# Variants of a minibinder against a DUF1805 domain-containing protein

The target was a DUF1805 domain-containing protein from unclassified Elusimicrobiota.

Target sequence: MNTIDIKIGNKNEVGYEIKMQNAVLVLVKTEKGFVMCGYLDIKTAEKLGDAACIVRGVKSVDDLLNAKIVEMTKKAEKLGIKLGVTGREALEKLS

Starting binder sequence: GPEISEMTFEEGLERIYEIMRNHPEVKDDVEETKKMIEEAMGDPEAVFSIVLARASFIDNDEDAFEELIDIGDHIMQRLKEAS

All structures and outcomes described here were predicted by a structural model, and none was verified by experiment.

## L52A

Replacing binder L52 with alanine greatly reduced predicted binding. The leucine, in helix 3, had rested against target L25 and M36. The variant could not be placed reliably on the target, but the short side chain probably left this hydrophobic patch poorly covered.

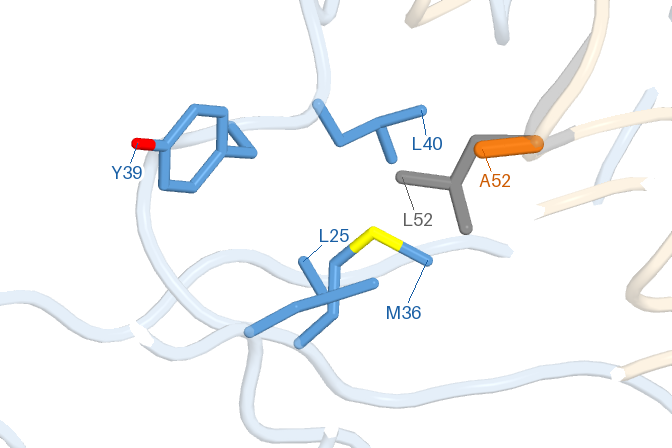
L52A overlaid on the parent's pose, with the old side chain in gray, the new one in orange, and target L25, M36, Y39 and L40 in blue. Each close-up shows one of several predicted models, with close polar atoms joined by dashes; the text goes by what most predictions agree on, which may be fewer bonds.

## R54K/E66Q

Predicted binding was reduced by R54K/E66Q. Binder R54 in helix 3 had contacted target L48 and formed a salt bridge with target D50, while binder E66 in helix 4 had lain against target M1. The variant gave no dependable model of the complex, and the effects of the two replacements could not be separated.

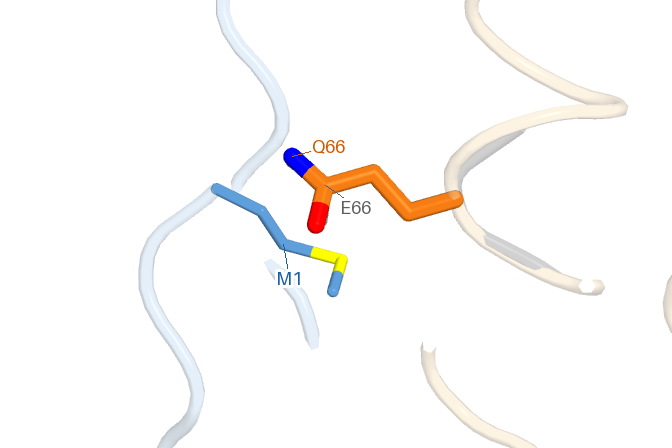
E66Q beside target M1.

## R54M

R54M left predicted binding essentially unchanged. Methionine gave up the salt bridge to target D50 and only grazed target L48. Among other shifts, binder S56 gained hydrogen bonds to target K29 and D50, so the salt bridge may have been either dispensable or compensated for. The parent sequence kept R54.

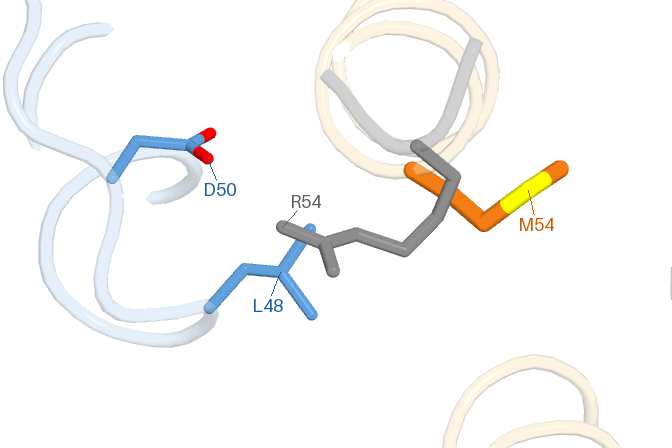
R54M with target L48 and D50.

## I58M

With I58M, predicted binding stayed about the same. This binder loop residue had hydrogen-bonded to target K29 through its backbone, whereas methionine made no lasting contact. Neither side chain engaged the target, which may explain the tolerance. The replacement was not retained.

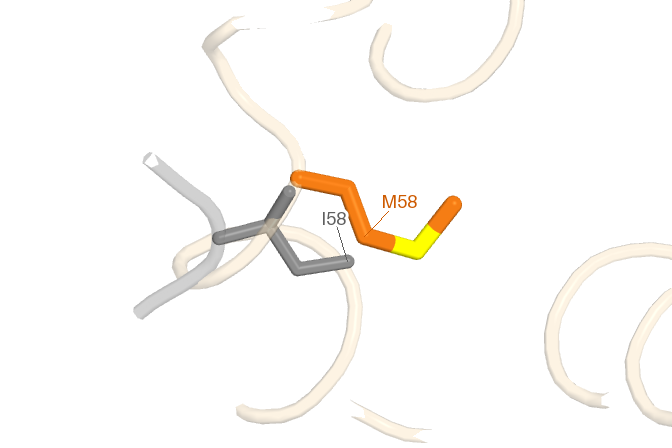
I58M, with no target residue near enough to be drawn.

## D70L

D70L improved predicted binding. The aspartate in binder helix 4 had made no consistent contact, but leucine reached I18 on a target strand. Exchanging a charged group for a hydrophobic one likely extended the nonpolar interface, outweighing lost contacts with target K47 and F34. This variant became the parent sequence.

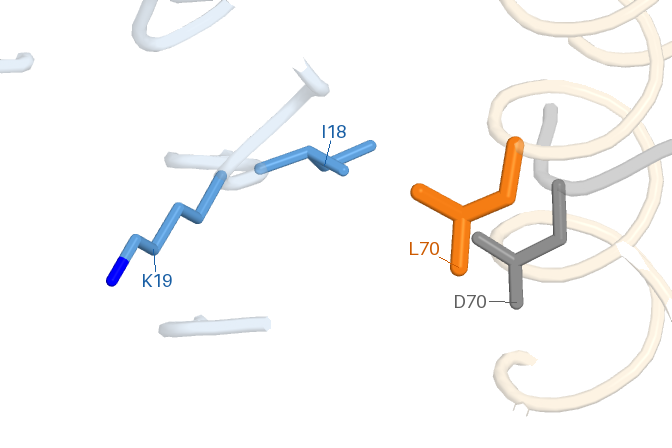
D70L near target I18 and K19.

## F48Y

Predicted binding fell sharply with F48Y. Binder F48 in helix 3 had nestled among target M20, L25 and Y39, and the variant had no reliable bound arrangement. Tyrosine adds only a hydroxyl, suggesting that this largely nonpolar site lacked either the room or a hydrogen-bond partner for it. F48 was kept.

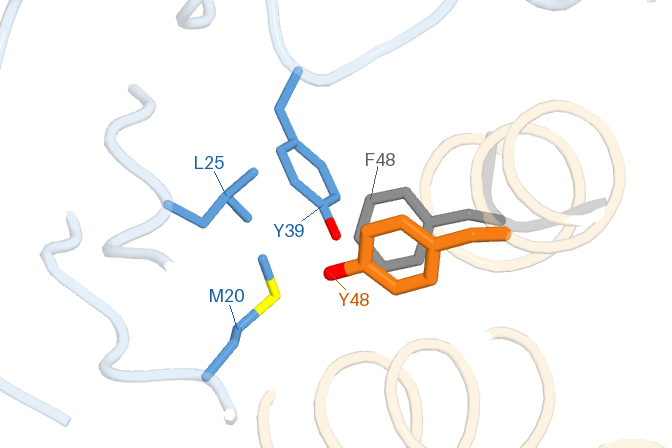
F48Y among target M20, L25 and Y39.

## F65L

F65L made no appreciable difference to predicted binding. Phenylalanine in binder helix 4 had touched target M1, Y16, L27 and K29, and leucine kept only Y16. Binder L52 meanwhile gained contacts with target L25, Y39 and L40, perhaps offsetting losses here and elsewhere. The parent sequence stayed as it was.

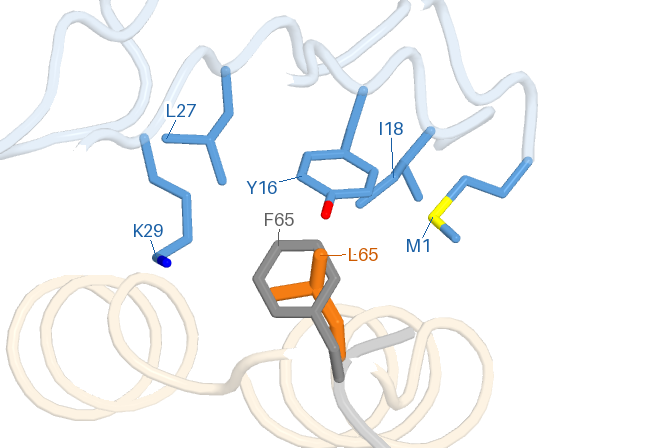
F65L with target M1, Y16, I18, L27 and K29.

## F57P

F57P greatly improved predicted binding. The direct contacts did not explain why: phenylalanine had only brushed target D50, and proline only brushed target K29. Nearby, however, binder D59 began to pack against target Y16 and hydrogen-bond to it, while binder F65 lost target L27 and K29.

Proline restricts the backbone, so it may have held the loop after helix 3 in a shape that presented D59 to the target. The parent sequence now carried F57P/D70L.

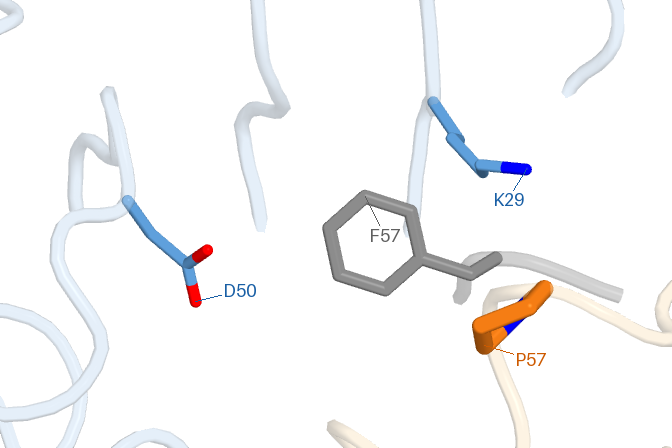
F57P near target K29 and D50.

## Q77E

Predicted binding was unchanged by Q77E. Glutamine in binder helix 4 had leaned on Q21 in a target loop, while glutamate made only glancing contact with target Q21 and N22. A negative charge apparently offered little beside these neutral amides, and it was not adopted.

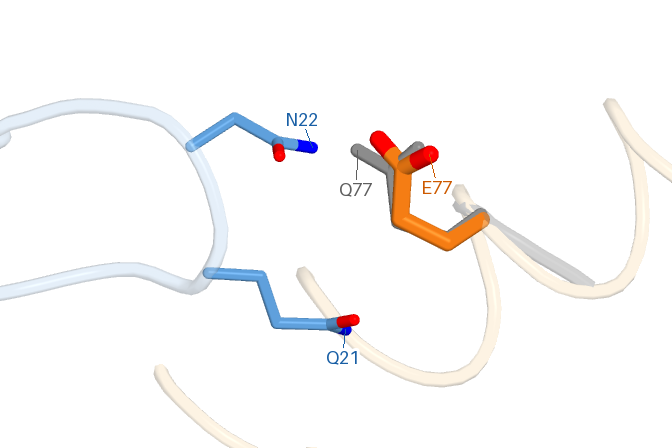
Q77E beside target Q21 and N22.

## R54E

Reversing the charge with R54E left predicted binding about level. In this parent, binder R54 only grazed target L48, and glutamate made no persistent contact. Together with R54M, this suggested that the position did not need a positive charge. Arginine remained in the parent sequence.

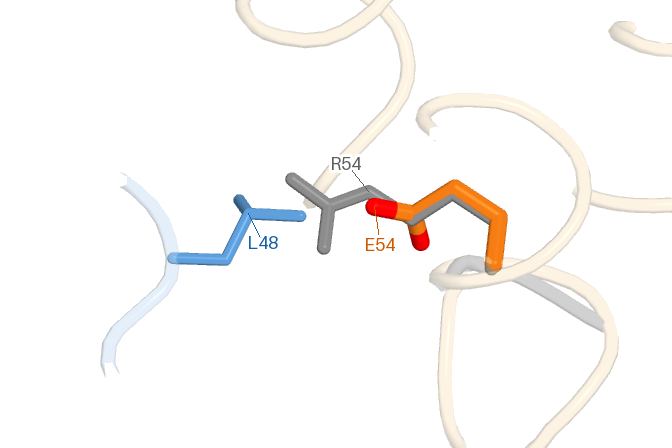
R54E near target L48.

## A46K

A46K reduced predicted binding and was dropped. At this position in binder helix 3, both alanine and lysine made only marginal contact with target D41 and T44. The variant even gained contacts elsewhere, so the modelled interface did not account for the decline.

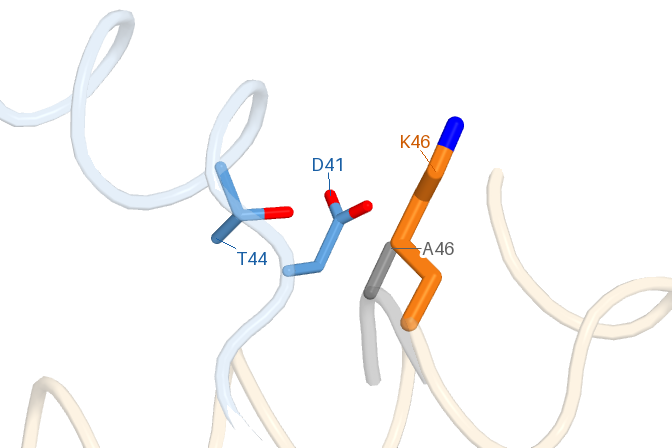
A46K with target D41 and T44.

## Q77N

The Q77N variant was about equal to its parent in predicted binding and was not carried forward. The shorter amide hydrogen-bonded to target Q21, where glutamine had packed against it. Such a bond competes with water, which may be why it brought no net gain.

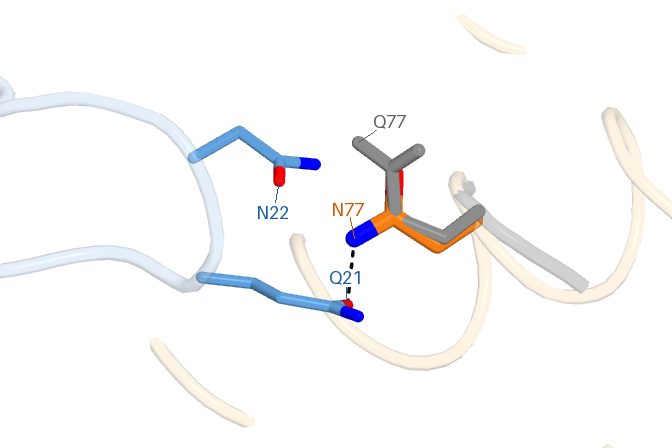
Q77N beside target Q21 and N22.

## Q77T

Q77T also left predicted binding unchanged. Threonine scarcely reached target Q21, the packing partner of the original glutamine. With glutamate, asparagine and threonine all tolerated, binder position 77 appeared to contribute little, and Q77 stayed.

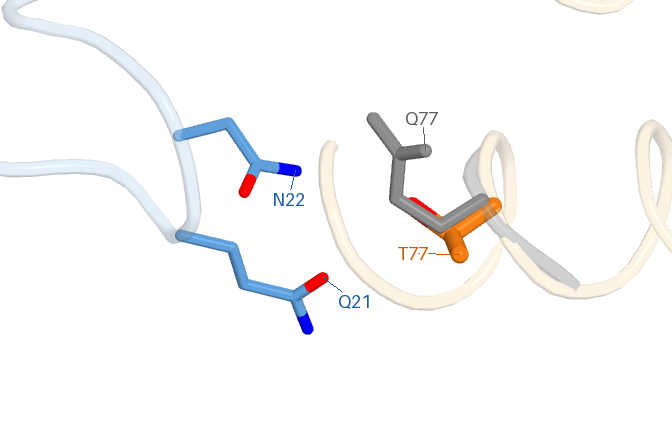
Q77T beside target Q21 and N22.

## I50M/E66V

A large reduction in predicted binding followed I50M/E66V. Binder I50 in helix 3 had lightly touched target T44, while binder E66 had packed against target M1 and hydrogen-bonded to its backbone. No trustworthy complex emerged for the variant. Valine's side chain cannot form that hydrogen bond, and methionine might have disturbed the binder's own packing, but neither replacement was tested alone. Both were discarded.

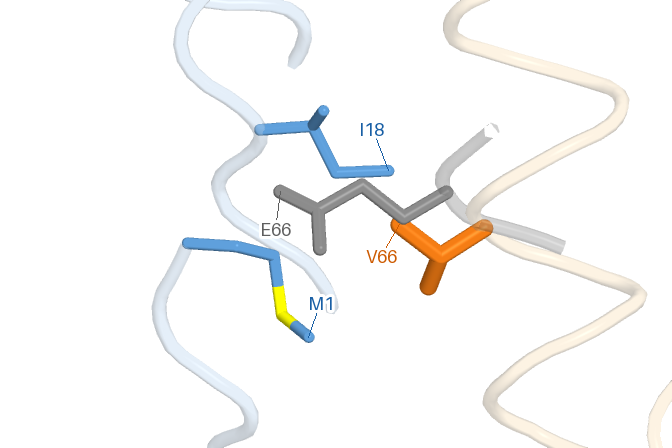
E66V with target M1 and I18.

## E45K/S56I

Predicted binding improved with E45K/S56I, which altered opposite ends of binder helix 3. Binder E45 had hardly touched target D41, an acidic residue like itself. Lysine lay along target Y39, L40 and D41 and hydrogen-bonded to the backbone of G38, although it also approached the positive charge of target R56.

Binder S56 had made a backbone hydrogen bond to target K29, whereas isoleucine packed against target L27, K29 and F34, a mostly nonpolar surface suited to a branched hydrocarbon. Either replacement or both could have produced the gain, and both entered the parent sequence.

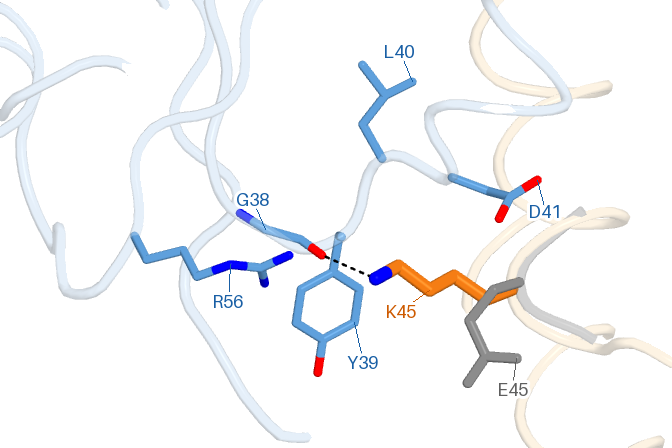
E45K with target G38, Y39, L40, D41 and R56.

## L52A in the updated parent sequence

This time, L52A left predicted binding about unchanged. Binder L52 had packed against target M36, which alanine barely reached. Elsewhere, binder S49 gained a hydrogen bond to the backbone of target Y39, and binder I69 gained contacts with target M20 and L25.

The same replacement had been very damaging in the starting binder. The intervening replacements had plausibly spread the interface over more residues and lessened its dependence on this one. L52 was nevertheless kept.

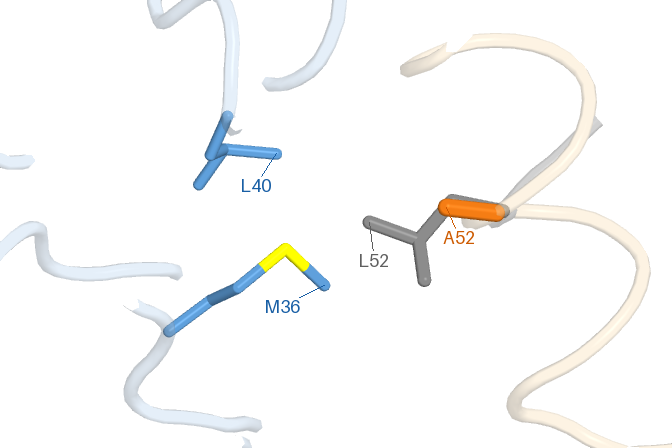
L52A near target M36 and L40.

## The final design

The best design was E45K/S56I/F57P/D70L, with greatly improved predicted binding over the start and a confidently modelled interface.

Final binder sequence: GPEISEMTFEEGLERIYEIMRNHPEVKDDVEETKKMIEEAMGDPKAVFSIVLARAIPIDNDEDAFEELILIGDHIMQRLKEAS

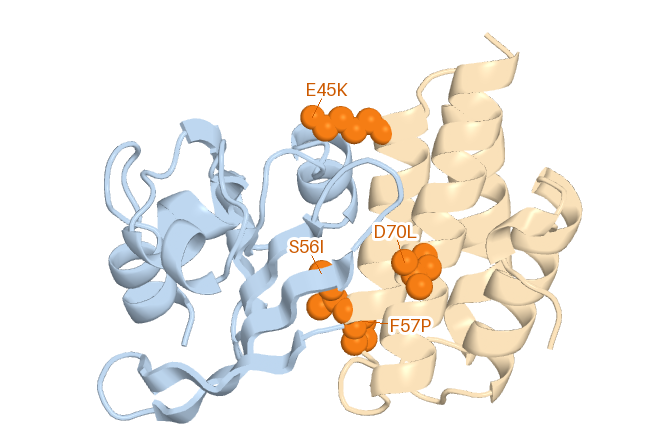
The whole final complex, with the target in pale blue, the binder in pale orange and the side chains that differ from the start as orange spheres.

## What the predictions favored

The predictions favored hydrophobic side chains on binder helices 3 and 4, covering the target's nonpolar strands and neighboring loops. Binder F48 sat against target M20, L25 and Y39, binder L52 against target M36, and binder I56 against target L27 and F34. Binder F65, I69 and L70 gathered around target I18, and leucine was preferred to aspartate at position 70.

Polar contacts accompanied this packing. Binder K45, S49, E66 and D73 hydrogen-bonded to the target backbone at G38, D41, M1 and Q21, respectively. Proline was strongly favored at binder position 57, possibly because it positioned D59, which in the final design hydrogen-bonded to target Y16 and formed a salt bridge with target K29. K45 and I56 were supported only as a pair.

The predictions argued against tyrosine at binder position 48, lysine at 46, and the pairs R54K/E66Q and I50M/E66V. Both pairs removed E66, making glutamate the cautious choice there. Alanine at 52 was tolerated only once the rest of the interface had improved, while the single replacements tried at 54, 58, 65 and 77 brought no predicted gain.